# Nanobody substitutions against an Actinomycetes DUF4240 domain-containing protein

Target, a DUF4240 domain-containing protein from Actinomycetes: MTQWEADGRDGETGRGAAGAGGDGAQPRDPRLAAELLRRMAEDQRLRQIPYDRWTEEIRAELRRIDEENTAWLKGVTQAHGWPGHSLVGREAATAAWLLAQHADHAFQDRARELLTTAVVAGDADPVHLAYLTDRCLTNFGEPQRYGTQYYDPGDGGGIRLYPVADPENLDSRRAALGLGPQAEYDARIRGETG

Starting nanobody binder, numbered sequentially along the chain: EVQLVESGGGLVQPGGSLRLSCAASGFTFSSYVMSWVRQAPGKGLEWIGVIGGAGGAFYNPSLKSLVTISRDNSKNTLYLQMNSLRAEDTATYYCARQSAGDIPFNIYGLDIWGQGTTVTVSS

Structure prediction before any mutation:
């Protein structure tokens, strides 16, 4: 289980956003939604293997998959902006976010800008924006804001929380997004055998 | 071809300073988180620190007072400045690239490694 998968499931199951797909309405672009879900399945297939057991062959295949998905997603975002809930539905919008999490750093920063616009419009999940924001901050070597990113120094002590800006207010920032306290997330992600 | 080549290792007296360089080629250097890792004789790998594309760096707490990581993206070069060196800092020093799309830093996610440069702190 990846660290964002564990935290993201909690945020999604919390149903913080009103009006989540409860009427059963189809997305405006169901073909795009289906393609996002297909690409998410391919993105996740090898990621079921614990990361400390990834061989170079596995890493090379994941790199190929991530590059292909990123090239495709760039085209989607050029045509539509962020593929939000109204365009593709919540499940496929989650897929788009997950593909962006595995993209190159430059596209992740552009995706964060687009996702921000969608969140302000009520058309995307603020939790996804928190994860992508933290990913972009860590890409730059800056402290993260929401405690979503971890690192593994390989010393036998397991994964550790990447440095957080203003840690005294971390749980307040998380609560504002409907996330549970950092300590609860930490216990779940650290309970994973690596 | 993607390559990392370390240089600047050698023999140094206790208390001395040394700056290691890592020349990168074959990829967009500024787009990758980069790391320094060392391995003392007969020991496992020890992470020194990481540096993001914009130059923010994050260090192993036990080494933070001894090291500074920097990068010059215009020269595709990563640096490790080491000060107040001790015999226990004798090791082979590696630069490495963090694979894109993984967690921000993961020693198992370092996908391209240099050959290493040896630093010996004489007793």
């Amino acid at each position: 289980m990846t660290q964002w998968e564990a935290d993201g499931r909690d945020g999604e199951t919390g149903r913080g956003a009103a009006g989540a797909g409860g009427d059963g309405a189809q997305p405006r672009d169901p073909r795009l939604a289906a393609e996002l879900l297909r690409r998410m399945a391919e993105d996740q297939r090898l990621r079921q293997i614990p990361y400390d057991r990834w061989t170079e062959e596995i890493r090379a295949e994941l790199r190929r998959i991530d590059e292909e998905n990123t090239a495709w997603l760039k085209g989607v975002t050029q045509a539509h902006g962020w593929p939000g809930h109204s365009l593709v539905g919540r499940e496929a919008a989650t897929a788009a976010w997950l593909l962006a999490q595995h993209a190159d750093h430059a596209f992740q920063d552009r995706a964060r800008e687009l996702l921000t616009t969608a969140v302000v419009a009520g058309d995307a999940d603020p939790v996804h924006l928190a994860y992508l924001t933290d990913r972009c901050l860590t890409n730059f070597g800056e402290p993260q804001r929401y405690g979503t990113q971890y690192y593994d120094p390989g010393d036998g002590g397991g994964i550790r929380l990447y440095p957080v800006a203003d840690p005294e207010n971390l749980d307040s920032r998380r609560a504002a997004l409907g996330l549970g306290p950092q300590a609860e997330y930490d216990a779940r992600i650290r309970g994973e055998t690596g | 071809e993607v390559q990392l080549v370390e240089s600047g290792g050698g023999l140094v007296q206790p208390g001395g300073s040394l700056r290691l360089s890592c020349a990168a080629s074959g990829f967009t250097f500024s787009s990758y988180v980069m790391s320094w890792v060392r391995q003392a004789p007969g020991k496992g790998l020890e992470w020194i620190g990481v540096i993001g594309g914009a130059g923010g760096a994050f260090y192993n707490p036990s080494l933070k007072s001894l090291v500074t990581i920097s990068r010059d993206n215009s020269k595709n070069t990563l640096y490790l400045q080491m000060n107040s060196l001790r015999a226990e800092d004798t090791a082979t020093y590696y630069c490495a690239r963090q694979s894109a799309g993984d967690i921000p830093f993961n020693i198992y996610g370092l996908d391209i490694w240099g050959q290493g440069t040896t630093v010996t702190v004489s007793s």

All structures and effects on binding are computed estimates, untested by experiment.

## Round 1: p.Asn106Ser

The p.Asn106Ser variant looks like a better binder than the starting design in the predictions. In CDR3, Asn106 rests against target Tyr51, whereas serine only grazes target Tyr51 and Asp152. Its neighbors gain contacts: binder Ile103 reaches target Tyr51, binder Asp102 forms a salt bridge with target Arg47, and the backbone of binder Gly101 hydrogen-bonds to target Arg135. The smaller side chain may let the loop settle more closely. This variant becomes the incumbent.

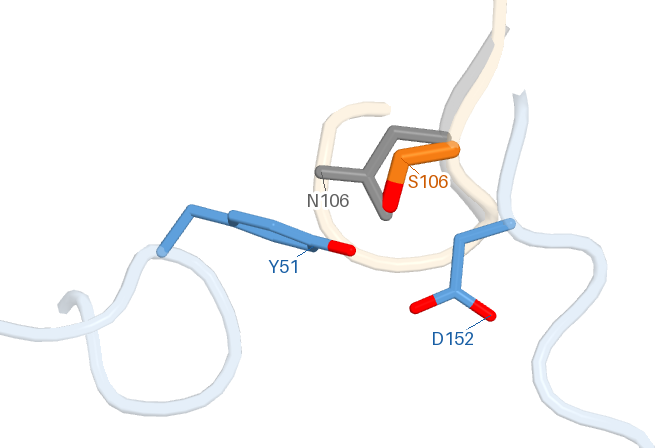
The p.Asn106Ser site, with the old side chain gray, the new one orange, and target Tyr51 and Asp152 blue. Here and below, any dashes link polar atoms that lie close in one sampled model; the text goes by what most predictions agree on, which may be fewer bonds.

## Round 2: p.Gly55Ala

Assuming the binder acquires p.Gly55Ala, the complex is expected to be about as stable as before. Both glycine and alanine at this CDR2 position merely brush target Phe140, so the added methyl group seems to find little to do. The incumbent stays.

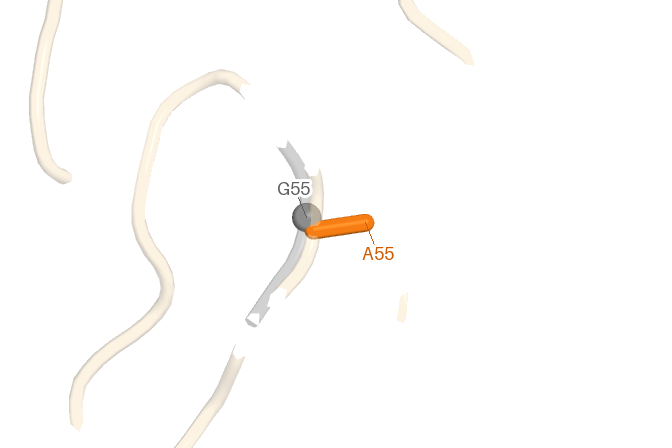
The p.Gly55Ala site, with no target residue near enough to draw.

## Round 3: p.Gly101Glu

For p.Gly101Glu, the predicted binding verdict is unfavorable. This CDR3 position trades its backbone hydrogen bond with target Arg135 for contact with target Trp54 and a salt bridge to target Arg59. Binder Val33 also loses its contact with target Asn139. The new charge pair apparently fails to repay what is lost, and Gly101 is retained.

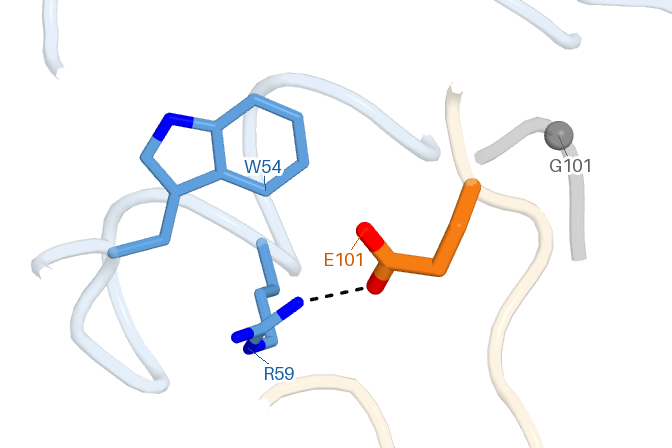
The p.Gly101Glu site with target Trp54 and Arg59, the old binder overlaid on the new pose.

## Round 4: p.Pro104His

Benchmarked against the incumbent, p.Pro104His ranks lower for predicted binding. Pro104 in CDR3 nestles among target Thr138, Gln149, Tyr150 and Tyr162, while histidine only skims target Gln3, Arg135 and Tyr150. Binder Phe105 takes over the contacts with Thr138 and Tyr162, and binder Val33 reaches target His105, but binder Gly101 loses its hydrogen bond to Arg135. The imidazole ring probably fits the proline's niche poorly. Proline stays.

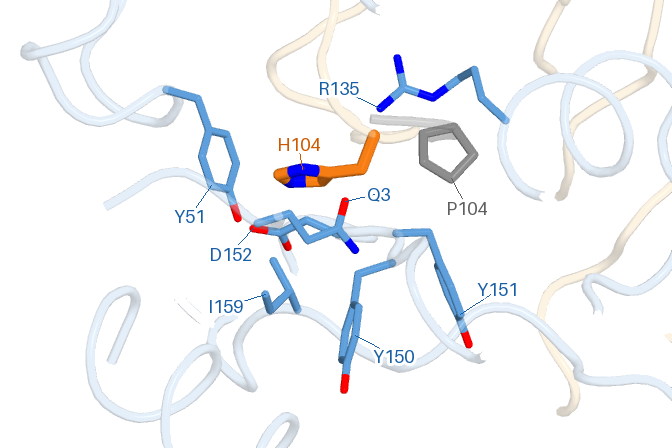
The p.Pro104His site amid target residues including Gln3, Arg135 and Tyr150.

## Round 5: p.Phe58Leu

Once p.Phe58Leu is introduced, the nanobody is predicted to bind more weakly. Phe58 in CDR2 lies against target Tyr151 and Pro163. Leucine keeps both partners and adds target Tyr162, so the contacts alone do not explain the decline. A flat aromatic ring may match these target rings better than a branched chain does. Phe58 is kept.

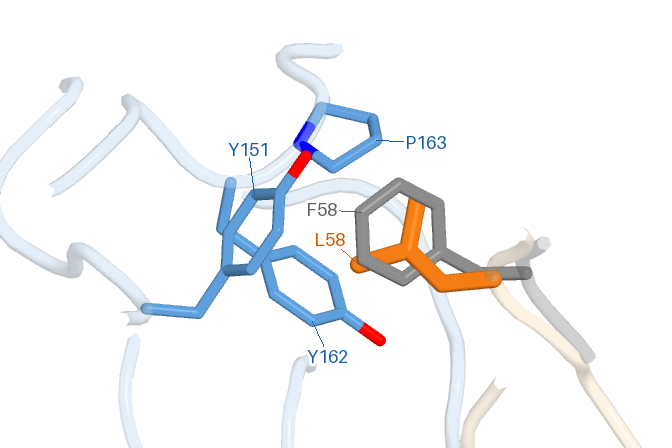
The p.Phe58Leu site beside target Tyr151, Tyr162 and Pro163.

## Round 6: p.Pro104Leu

The computed outcome of p.Pro104Leu is a large loss of binding. Proline contacts target Thr138, Gln149, Tyr150 and Tyr162, but the leucine variant cannot be placed reliably on the target, so its contacts are unknown. Excess bulk is only a possible explanation. The incumbent stands.

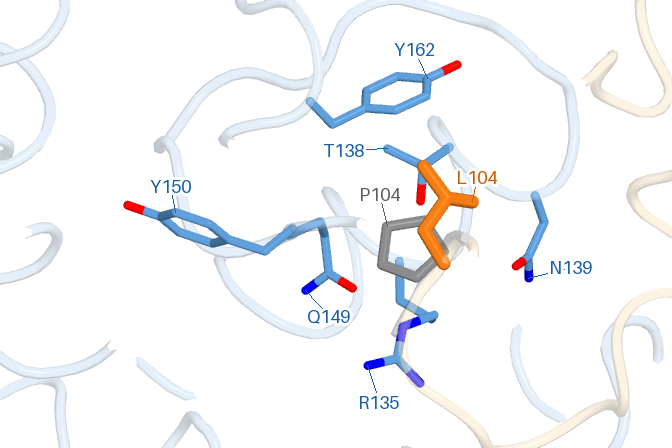
The p.Pro104Leu site with target residues including Thr138, Gln149, Tyr150 and Tyr162.

## Round 7: p.Phe58Trp

The modeled p.Phe58Trp variant looks like a far worse binder than the incumbent. Tryptophan retains target Pro163 and reaches target Gly141 and Tyr162, but gives up phenylalanine's contact with target Tyr151. Aromatic character alone seems insufficient, perhaps because the larger indole cannot sit where the phenyl ring does. Phe58 remains.

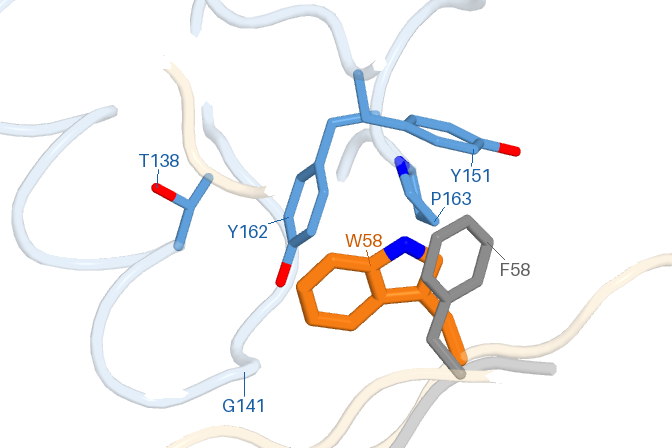
The p.Phe58Trp site with target Thr138, Gly141, Tyr151, Tyr162 and Pro163.

## Round 8: p.Phe105His

If the binder acquires p.Phe105His, the complex is expected to be much less stable. Phe105 in CDR3 leans on target Tyr151 and Pro153 and shares a backbone hydrogen bond with target Asp152. Histidine keeps that bond and Tyr151, but leaves Pro153 for target Thr138 and Tyr162, hydrogen-bonding to the Thr138 backbone.

Binder Pro104 meanwhile exchanges target Thr138, Gln149 and Tyr150 for Arg135, and the backbone of binder Asp102 gains a hydrogen bond to target Gln3. The polar ring appears to intrude on the proline's niche, at a cost the new bonds do not cover. Phe105 is retained.

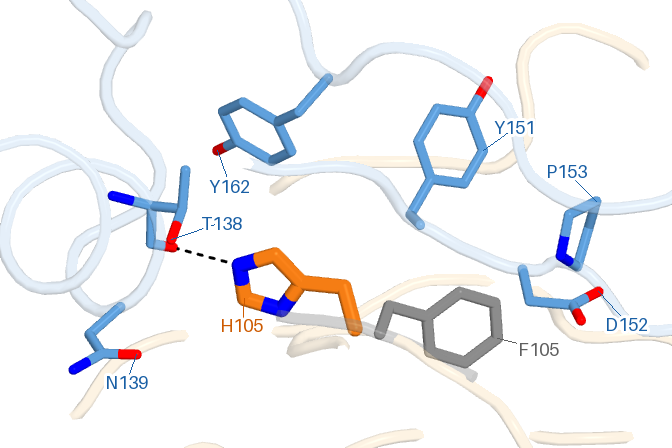
The p.Phe105His site amid target residues including Thr138, Tyr151, Asp152, Pro153 and Tyr162.

## Round 9: p.Ala54Gly

For p.Ala54Gly, the computed binding verdict is favorable. Ala54 in CDR2 both presses against target Phe140 and bonds to it backbone to backbone. Glycine keeps only the hydrogen bond, so no added contact accounts for the gain. Its greater backbone freedom may let the loop make that bond with less strain. Gly54 joins Ser106 in the new incumbent.

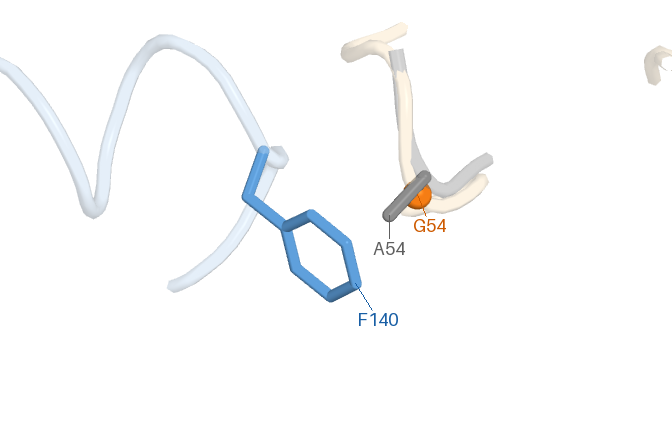
The p.Ala54Gly site beside target Phe140.

## Round 10: p.Pro104Leu

Benchmarked against the new incumbent, p.Pro104Leu ranks far lower for predicted binding. Leucine touches target Tyr150 and Tyr151 but lacks proline's contacts with target Thr138, Gln149 and Tyr162. Binder Phe105 moves onto Thr138 and Tyr162, and the salt bridge from binder Asp102 to target Arg47 disappears. As with histidine here, a larger residue seems to rearrange the loop. The substitution is dropped.

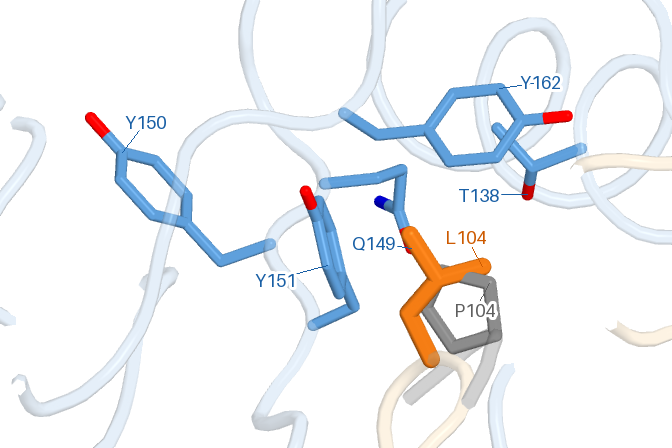
The p.Pro104Leu site with target Thr138, Gln149, Tyr150, Tyr151 and Tyr162.

## Round 11: p.Pro104Arg

Once p.Pro104Arg is introduced, modeled binding becomes far weaker. In place of proline's packing, arginine makes a hydrogen bond to target Asn139 and a backbone bond to target Tyr150. It also lies against target Arg135, which loses its hydrogen bond to the backbone of binder Asp102. Repulsion between the two positive charges plausibly compounds the problem of size. The incumbent is unchanged.

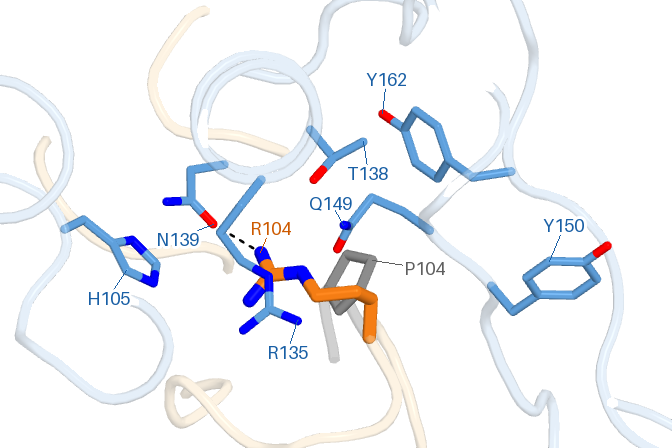
The p.Pro104Arg site amid target residues including Arg135, Asn139 and Tyr150.

## Round 12: p.Gly53Ile

The predicted outcome of p.Gly53Ile is no real change in binding. Isoleucine preserves this CDR2 position's backbone hydrogen bond with target Asn139 and adds contacts with target His105 and Phe140. The backbone bond to Phe140 passes from binder Gly54 to Gly56. The loop seems to accommodate the bulk without net benefit, and Gly53 stays.

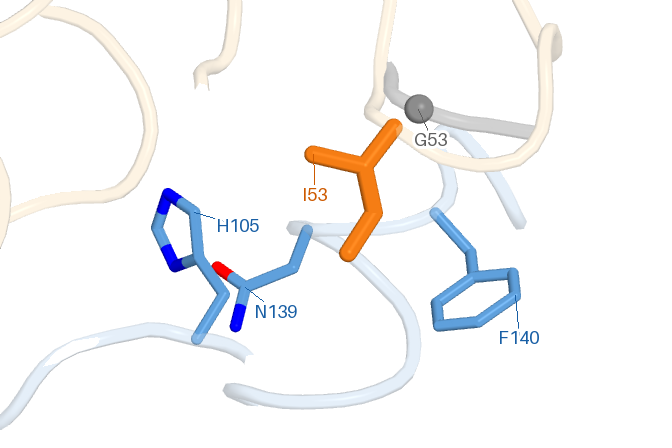
The p.Gly53Ile site beside target His105, Asn139 and Phe140.

## Round 13: p.Gly55Phe

The p.Gly55Phe variant looks like a worse binder than the incumbent in the predictions. Like glycine, phenylalanine scarcely reaches target Phe140, leaving the result unexplained by contacts. Since alanine is tolerated in round 2, the cost may come from carrying a large hydrophobic group with no partner. Gly55 is kept.

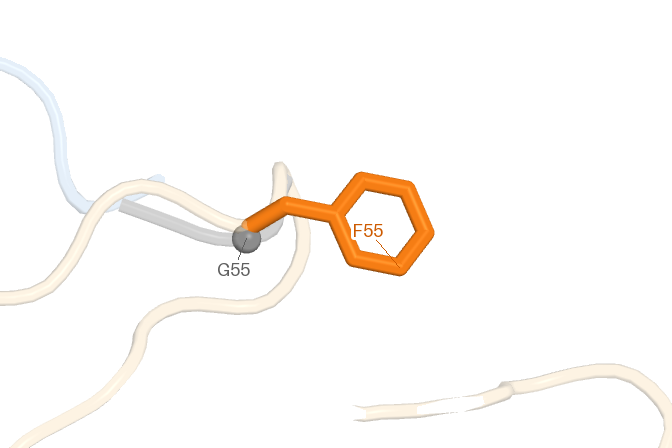
The p.Gly55Phe site, with no target residue within drawing range.

## Round 14: p.Ile103Met

Assuming the binder acquires p.Ile103Met, the complex is expected to be more stable. In the incumbent's CDR3, Ile103 rests on target Tyr151 alone, whereas methionine spans target Tyr51, Tyr150 and Tyr151. Its flexible, unbranched chain and polarizable sulfur suit aromatic surroundings, which may explain the gain. Met103 is carried forward with Gly54 and Ser106.

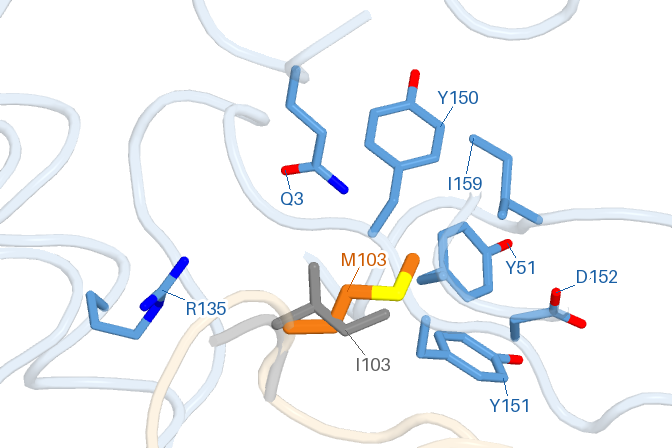
The p.Ile103Met site amid target residues including Tyr51, Tyr150 and Tyr151.

## Round 15: p.Ser106Pro

For p.Ser106Pro, the predicted binding verdict is strongly unfavorable. Serine makes only glancing contact with target Tyr51 and Asp152, and the proline variant yields no trustworthy bound arrangement to compare. Proline restricts the backbone and might distort the stretch where binder residues 105 and 107 bond to target Asp152, but this is conjecture. Ser106 remains.

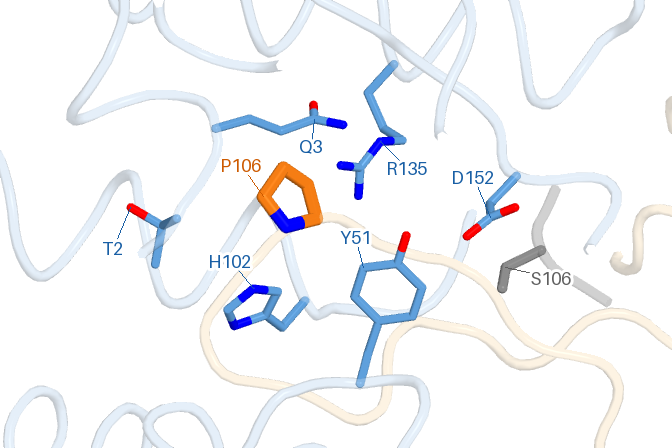
The p.Ser106Pro variant overlaid on the earlier design's pose, near target residues including Tyr51 and Asp152.

## Round 16: p.Pro104Val

Benchmarked against the incumbent, p.Pro104Val ranks about equally for predicted binding. Valine keeps proline's contacts with target Thr138 and Tyr162 while losing Gln149 and Tyr150, and binder Asp111 loses its salt bridge to target Arg63. Histidine, leucine and arginine all miss Thr138 and Tyr162, which suggests that a compact residue seated against this pair is what matters. The incumbent keeps proline.

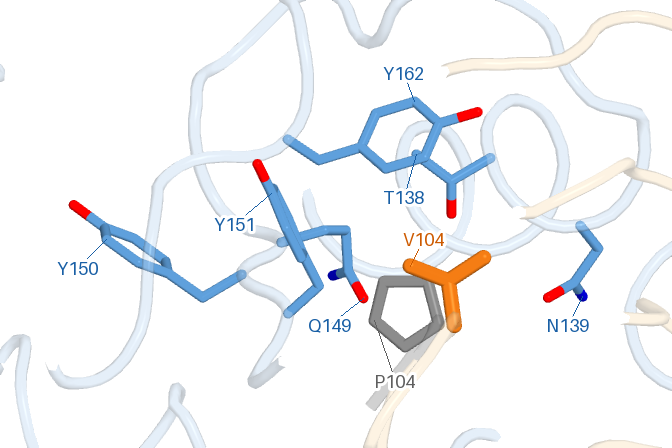
The p.Pro104Val site with target residues including Thr138, Gln149, Tyr150 and Tyr162.

## Round 17: p.Phe58Asn

Once p.Phe58Asn is introduced, the nanobody is predicted to become a weaker binder. Phenylalanine in this incumbent covers target Tyr151, Tyr162 and Pro163, while asparagine reaches only Pro163. The short polar amide is probably a poor partner for the two tyrosine rings. Phe58 stays.

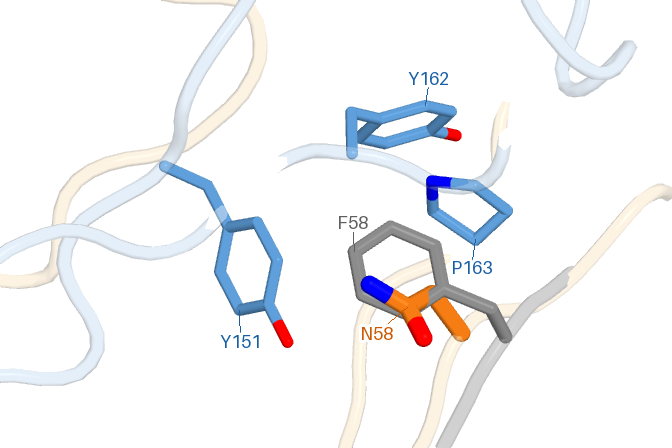
The p.Phe58Asn site beside target Tyr151, Tyr162 and Pro163.

## The final design and the target's preferences

The best design carries p.Ala54Gly + p.Ile103Met + p.Asn106Ser. It ranks far above the start for predicted binding, and its interface is modeled with confidence.

Final sequence: EVQLVESGGGLVQPGGSLRLSCAASGFTFSSYVMSWVRQAPGKGLEWIGVIGGGGGAFYNPSLKSLVTISRDNSKNTLYLQMNSLRAEDTATYYCARQSAGDMPFSIYGLDIWGQGTTVTVSS

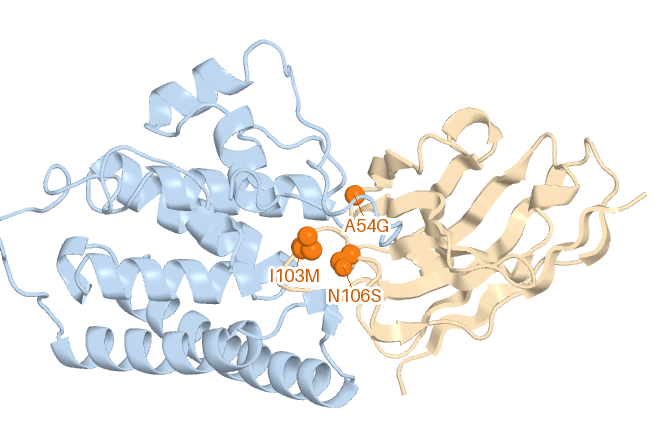
The whole final complex, with the target pale blue, the binder pale orange and the side chains that differ from the start as orange spheres.

The predictions favor an interface led by CDR3, with the backbones of binder Phe105 and Ile107 bonded to target Asp152. They prefer methionine at binder position 103 among the target's tyrosines, compact proline or valine at 104 against target Thr138 and Tyr162, phenylalanine at 105, and a small serine at 106. Binder Asp102 and Asp111 pair with target Arg47 and Arg63, binder Tyr108 lies against target Tyr51, and framework Trp47 meets target Tyr151 and Pro153, although no round varies these four positions.

In CDR2, the predictions favor phenylalanine at 58 and glycine at 54, with backbone hydrogen bonds to target Asn139 and Phe140. Isoleucine at 53 and alanine at 55 are tolerated without benefit.

In the binder, they disfavor larger side chains at 104, histidine at 105, proline at 106, glutamate at 101, phenylalanine at 55, and leucine, tryptophan or asparagine at 58. Across these variants, a new hydrogen bond or salt bridge is not predicted to help when it displaces established packing.